Designing a minibinder against CheW

The target is chemotaxis protein CheW from an unclassified Novosphingobium.

Target sequence: MNATSFRTAKAIEGRMLTFDIGSEAFAIRADCVREILEVPHVTHVPGAPAFVNALINVRGTVAPLTDLRIAFSLDSAKHNEDTRVIVIEELIHETRETIAILADKVNDVCELDGGQVEQAPAIGTRWRPELIEGIGRKGDRFVIVPDIARIMGEYVS

Starting binder: SLLEIYIQRFAKFIDEIGDDNKEKIKEMKELGEELLKEIEKDKDFKNGSFIAFYVRVFLRELEKYQ

Here is the predicted structure of the unmutated complex.
């Protein structure tokens, strides 16, 4: 189906944790979030792809610290006092994996307007639509719901 | 964890690398290969798929210094 001329709405279940990266709003399912941290010690991995070139230790588990800025071709920003690390668990290739996401600011836990998302348009400039579960709304803002399992699954096969 | 020990030793090694580090390169390569074997043996190894990915990255980086 050509996403540029037709958008399919689908329900998105449950409450969402919303967060900002640059000027873009993102949301992920709150039930996969395990903790939200100030940025801990980060270990850089020379030679790894940029969006997964950092590791953190979460209570004895070594997890990738991913920067969705890279995956979605967003502008760079520096860390500030609002920067947080969102620790999630996702089912990737039938295994439960711990992943950390860098956020410029964590906002609220809420339901998206109408409890639904629309398929991302295939505009091809800043992101790959197949990496996005859908685009939702919260008030006047569009909110990107990334497919974290698909984004990260490309690096664990 | 074993990966944290490996990463700490790798980071320190990269800061100190020079012509006289060939023996340490061999040691780091052997440790990385052993860690991959441990991950393969234990399918319940926590975050094993990501850890194996990163260990392979480290092993590839070590090849630049041989």

All structures and binding effects described here come from computer prediction, not from experiments.

Step 1. Glu4 to Ser and Tyr54 to Asp. Glu4, in helix 1, hydrogen-bonds to target Asn57, while Tyr54, in helix 3, lies against target Val45, Val52, Leu55 and Pro64. This variant is predicted to bind far less tightly than the starting design. The model cannot place it reliably, plausibly because a short, charged side chain suits that hydrophobic patch poorly, though Ser4 may share the blame.

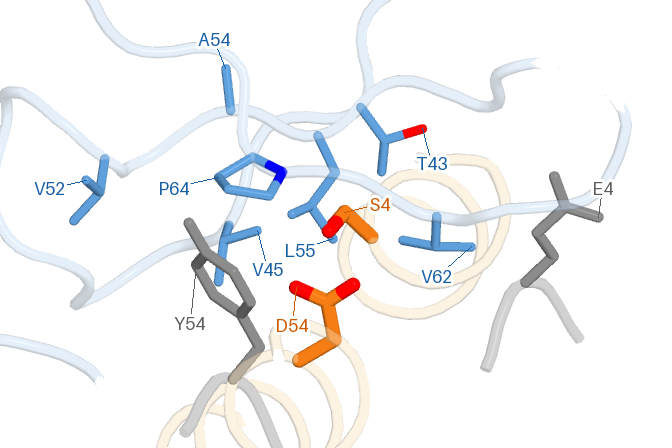
Tyr54 to Asp and Glu4 to Ser, overlaid on the earlier pose, with old side chains gray, new ones orange and target residues such as Val45, Leu55 and Val62 blue. Throughout, dashed lines are the polar contacts of just the one model drawn; the text follows the consensus of the predictions, so the two can differ.

Step 2. Phe10 to Thr, Phe50 to His and Phe58 to Tyr. Phe10, in helix 1, has no stable target contact. In helix 3, Phe50 nestles among target Pro64, Ile92, Glu97, Ile99, Met152 and Val156, and Phe58 meets Val45. The complex is expected to be much looser than with the starting design, which remains the current lead. No dependable pose emerges, and putting polar histidine in a largely oily pocket is my main suspect.

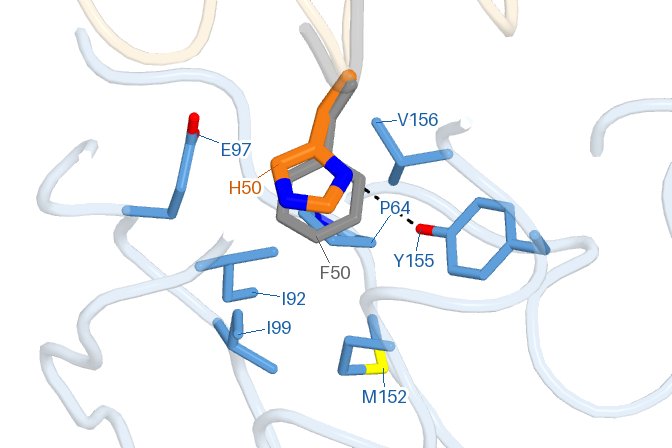
Phe50 to His, with target Pro64, Ile99, Met152 and Val156.

Step 3. Ala11 to Ile and Ser49 to Gly. Ala11, in helix 1, makes no lasting contact, and Ser49, in helix 3, touches target Val156. This binder is predicted to outperform the current lead and replaces it. Ile11 reaches target Thr43, binder Ile14 gains Thr43 and Val45, and Gly49 forms a backbone-to-backbone hydrogen bond with target Ser157. Binder Phe58 loses Val45. Extra hydrophobic bulk on helix 1 and a closer backbone approach at glycine could both help.

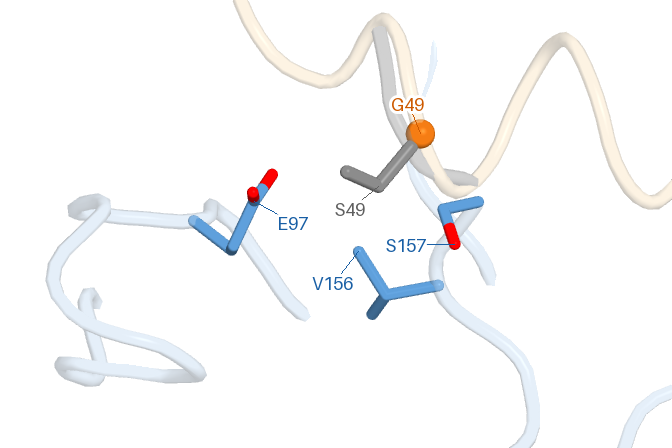
Ser49 to Gly, with target Glu97, Val156 and Ser157.

Step 4. Leu31 to Phe, at a helix 2 position away from the target. After this substitution the binder is predicted to bind more tightly, and it is carried forward. Phe31 makes no contact either, but binder Ile7 gains target Val62 and Ile17 gains Pro46, while Asp15 loses its hydrogen bonds to target His41 and Thr43. The larger ring may adjust how the helices sit together.

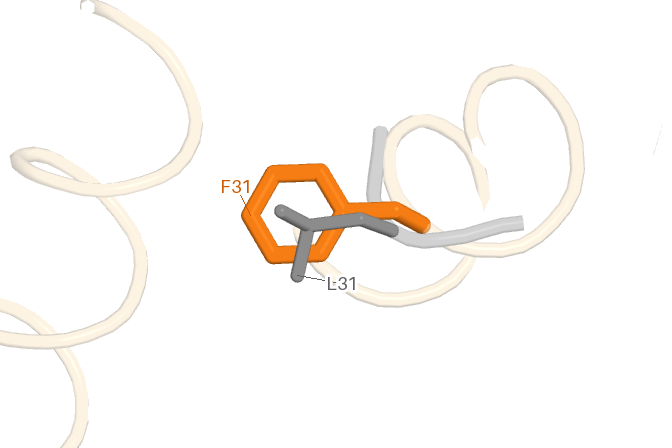
Leu31 to Phe, with no target residue near enough to draw.

Step 5. Ile5 to Lys, at a helix 1 position with no regular target contact. Taken alone, this variant is expected to bind about as tightly as the current lead, which stays. Lys5 also remains off the interface, probably explaining why the charge is tolerated.

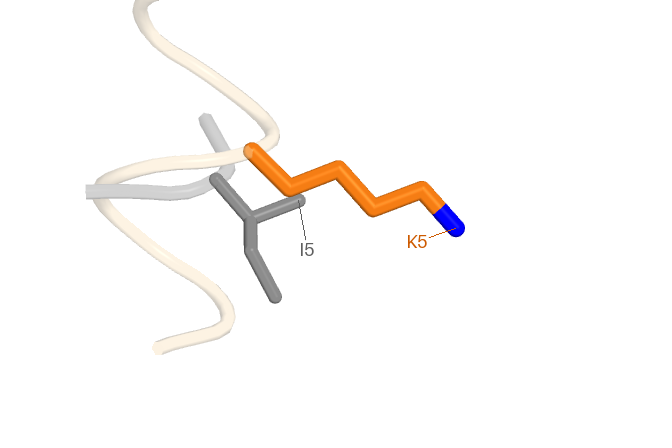
Ile5 to Lys, with no target residue in range.

Step 6. Lys22 to Pro, Lys46 to Gln and Arg56 to His. Lys22, in helix 2, is clear of the target. Lys46, in the loop before helix 3, forms a salt bridge with target Glu89, and Arg56, in helix 3, hydrogen-bonds to target Ser157. The modelled complex is tighter, so all three join the current lead. Gln46 hydrogen-bonds to target Thr98 and the Arg96 backbone, binder Ile51 gains target Val62, His56 only grazes Ser157, and Pro22 touches nothing on CheW. A neutral amide may suit this strand better than a charge, but its contribution is not isolated.

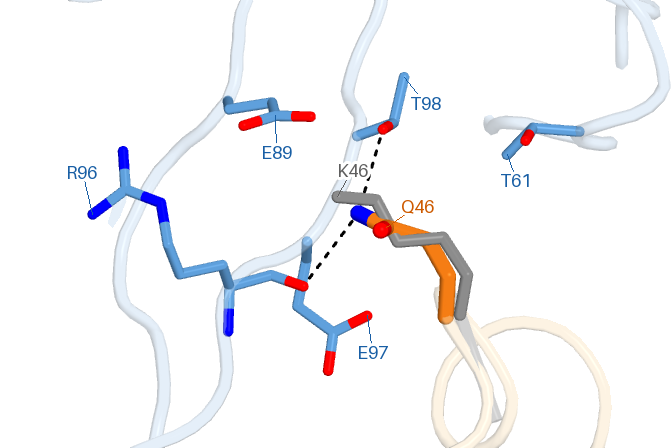
Lys46 to Gln, with target Glu89, Arg96 and Thr98.

Step 7. Lys43 to Tyr and Phe53 to Ile. Lys43 is a loop residue off the interface, while Phe53, in helix 3, rests against target Pro49 and Tyr155. This binder is predicted to fall far short of the current lead. Tyr43 finds no partner, Ile53 trades Pro49 for Val156, and the Gly49 bond to target Ser157 disappears. A short, branched side chain probably cannot span the surface the ring covers.

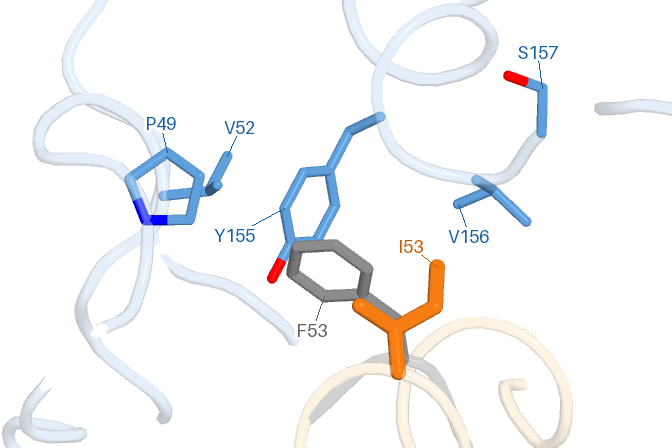
Phe53 to Ile, with target Pro49, Tyr155 and Val156.

Step 8. Phe50 to Ala, Arg60 to His and Glu61 to Leu, all in helix 3. Phe50 fills its pocket, Arg60 brushes target Gly47, and Glu61 lies along target Pro46 and Gly47. After these substitutions the binder is expected to bind far more loosely and is set aside. Its position on CheW becomes uncertain. Emptying the pocket is a plausible cause, although the other changes may contribute.

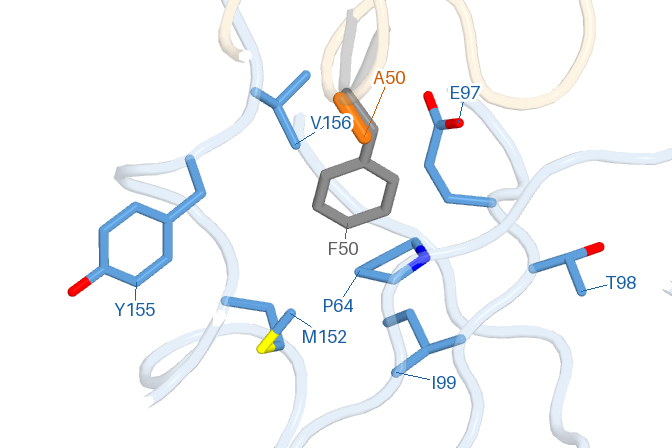
Phe50 to Ala, overlaid on the earlier pose, with target Pro64, Ile99 and Met152.

Step 9. Glu38 to Leu, Asp42 to Arg and His56 back to Arg. Glu38, in helix 2, and Asp42, in the following loop, are off the interface, and His56 skims target Ser157. This variant is predicted to bind about as tightly as the current lead, which is kept. Arg56 bonds to the Ser157 backbone, binder Gln46 loses its bond to target Arg96, and the other two stay clear. Histidine at 56 therefore seems dispensable.

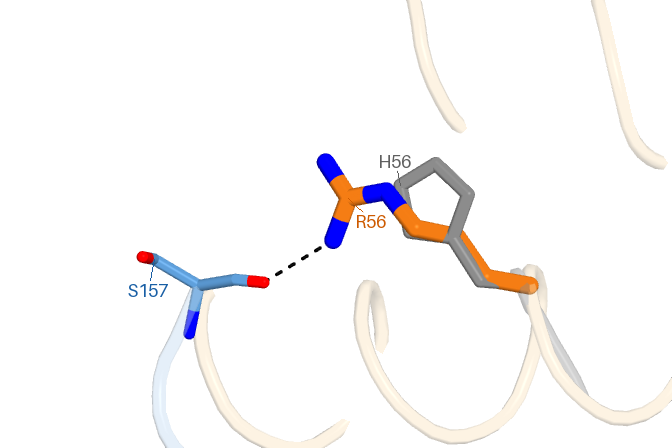
His56 to Arg, with target Ser157.

Step 10. Gln46 to Asn, Phe53 to Leu and Glu61 to Arg. On the target, Gln46 bonds to Arg96 and Thr98, Phe53 covers Pro49 and Tyr155, and Glu61 meets Pro46 and Gly47. The computed complex is much looser, and the variant is dropped. Asn46 keeps only Thr98, Leu53 makes just glancing contact, and Arg61 loses Gly47. The Gly49 bond to target Ser157 goes too. This again suggests that position 53 needs a ring, though all three sites lose something.

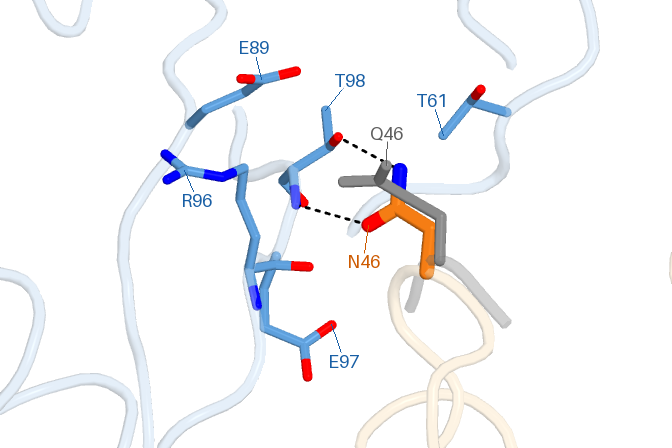
Gln46 to Asn, with target Arg96, Glu97 and Thr98.

Step 11. Ile14 to Ser and Glu61 to Arg. Ile14, in helix 1, leans on target Thr43 and Val45, and Glu61 on Pro46 and Gly47. This binder is predicted to underperform the current lead by a wide margin. Both new residues touch only Pro46, which binder Ile17 no longer reaches. Serine probably offers too little hydrophobic surface, and arginine may fit this target loop poorly.

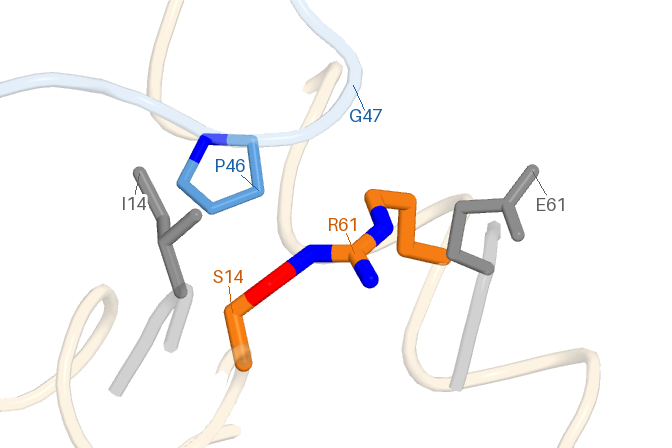
Ile14 to Ser and Glu61 to Arg, with the old binder overlaid on the new pose, beside target Pro46 and Gly47.

Step 12. Phe50 to Tyr and Val57 to Ala. Phe50 occupies the pocket around target Ile99 and Met152, and Val57, further along helix 3, touches target Gly47 and Ala48. Afterwards the binder is expected to bind far more loosely, so neither is kept. Ala57 retains its partners, but Tyr50 loses target Tyr155 and the Gly49 bond to Ser157 breaks. The added hydroxyl may be hard to bury, and alanine offers less surface.

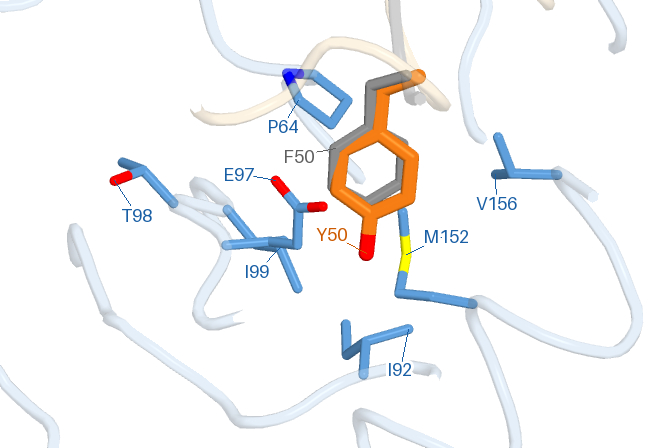
Phe50 to Tyr, with target Pro64, Ile92, Ile99 and Met152.

Step 13. Phe58 to Leu, at a helix 3 position that now lacks a persistent target contact. Taken alone, this variant is predicted to bind less tightly than the current lead and is discarded. Leu58 gains target Pro46 and binder Asp15 bonds to target His41 and Thr43, while Gln46 loses target Arg96. The contacts do not clearly explain the decline; perhaps the ring supports the binder's own fold.

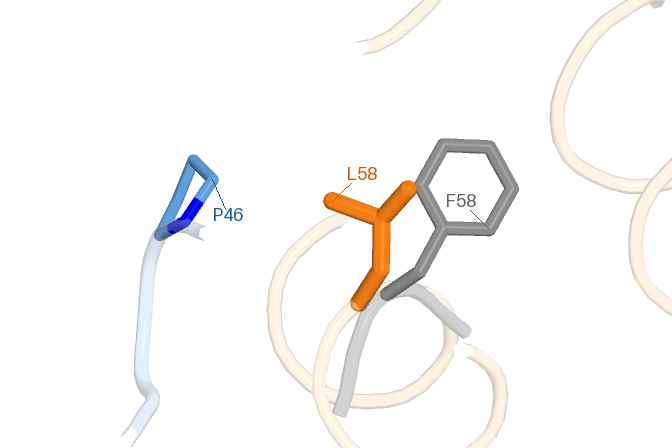
Phe58 to Leu, with target Pro46.

Step 14. Glu38 to Leu, now by itself, on helix 2 away from CheW. The modelled complex is about the same in strength, and the current lead stands. Leu38 makes no contact either, consistent with step 9.

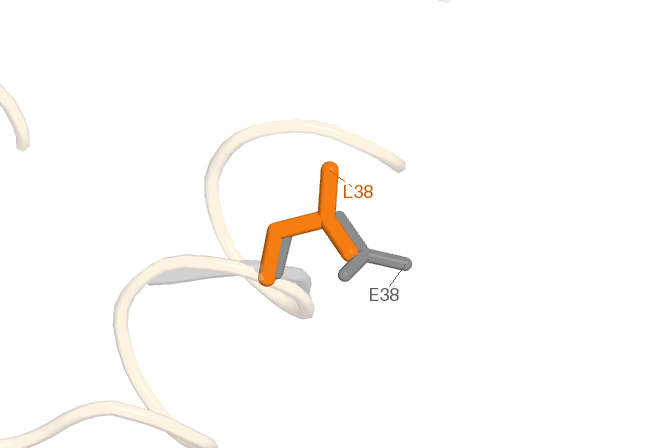
Glu38 to Leu, with no target residue close by.

Step 15. Asp15 to Ser and Ala52 to Gln. Asp15, in helix 1, lightly touches target Thr43, and Ala52, in helix 3, is just within reach of target Ser157. This binder is predicted to match the current lead without displacing it. Ser15 drops its contact while Gln52 settles against Ser157, suggesting that these edge positions matter little or that the changes cancel.

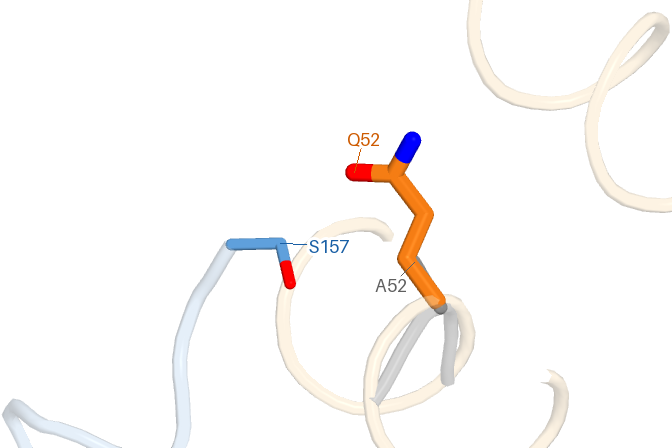
Ala52 to Gln, with target Ser157.

Step 16. Arg60 to Glu, reversing the charge of a helix 3 residue that brushes target Gly47. The binder is expected to bind much as before, so the current lead is unchanged. Glu60 has no lasting contact, and the original one was probably worth little.

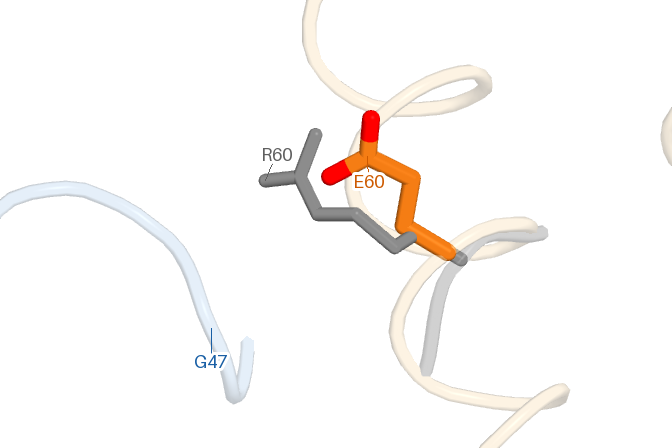
Arg60 to Glu, with target Gly47.

Step 17. Ile14 to Leu and Glu61 to Ala. Ile14 sits against target Thr43 and Val45, and Glu61 against Pro46 and Gly47. This variant is predicted to bind less tightly and is not adopted. Leu14 keeps both partners, but Ala61 loses Gly47 and binder Ile51 loses target Val62. Reduced coverage by alanine or leucine's different branching could be responsible.

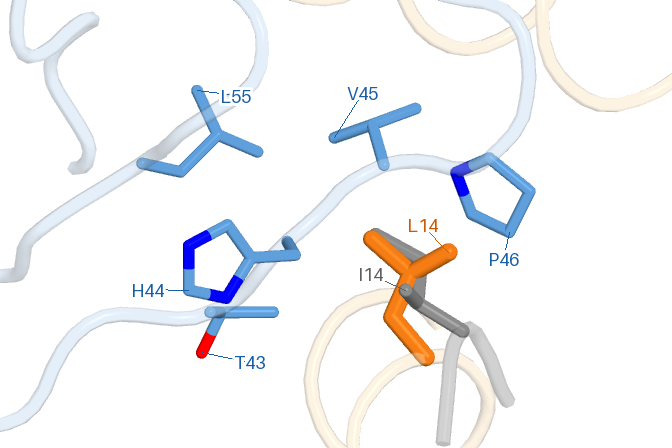
Ile14 to Leu, with target Thr43, Val45 and Pro46.

Step 18. Ile17 to Val, Phe50 to Tyr and Glu61 to Asp. Ile17, in the loop after helix 1, touches target Pro46, Phe50 fills its pocket, and Glu61 meets target Pro46 and Gly47. The complex is expected to be much looser than with the current lead. Val17 and Asp61 keep their partners, but Tyr50 again loses target Tyr155 and the Gly49 bond to Ser157 vanishes. The echo of step 12 points toward the hydroxyl, although it is never tested alone.

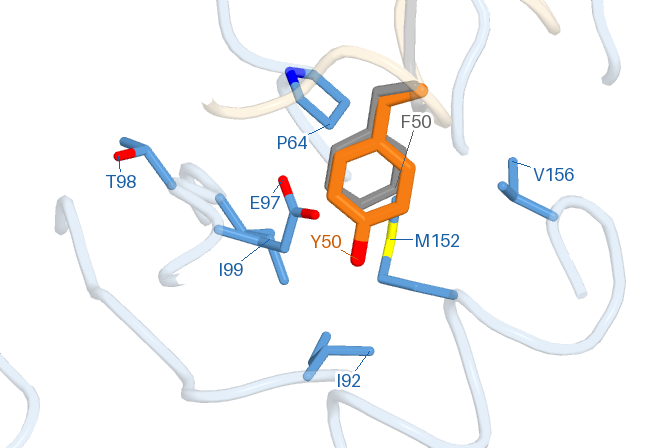
Phe50 to Tyr, with target Pro64, Ile99, Met152 and Val156.

The best design overall comes from step 6 and carries Ala11 to Ile, Lys22 to Pro, Leu31 to Phe, Lys46 to Gln, Ser49 to Gly and Arg56 to His. It is predicted to bind far better than the start, with a confidently modelled interface.

Final sequence: SLLEIYIQRFIKFIDEIGDDNPEKIKEMKEFGEELLKEIEKDKDFQNGGFIAFYVHVFLRELEKYQ

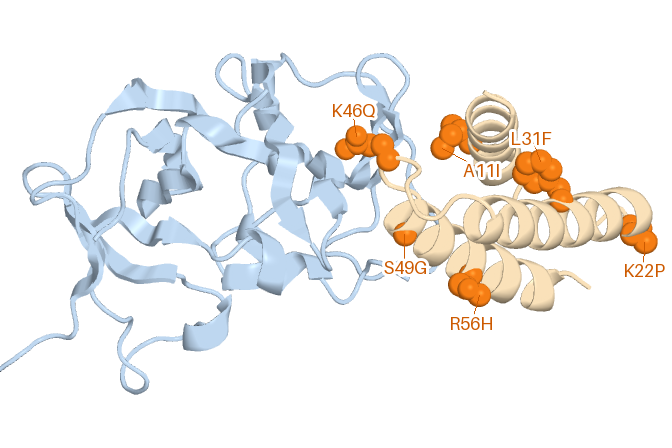
The final complex, with the target pale blue, the binder pale orange and side chains that differ from the start as orange spheres.

For this target, the predictions favor an aromatic face on helix 3: Phe50 in the pocket around target Pro64, Ile99 and Met152, Phe53 across target Pro49 and Tyr155, and Tyr54 covering target Val45 and Leu55 while bonding to the Val52 backbone. Binder Val57 and Glu61 extend this face along the target's Pro46 to Ala48 loop. Isoleucines at binder positions 7, 11, 14, 17 and 51 add hydrophobic cover around target Thr43, Val45, Pro46 and Val62.

The favored polar contacts come from the neutral amides of binder Gln46 and Asn47, around target Thr98, and from the backbone of tiny Gly49 to target Ser157. Phenylalanine is preferred at binder positions 31 and 58 even without direct contact, whereas 5, 38 and 60 look tolerant. The predictions argue against removing the rings at 50, 53 or 54, adding polarity at 50, or replacing Ile14 or Glu61, with the caveat that each of those changes comes bundled with others.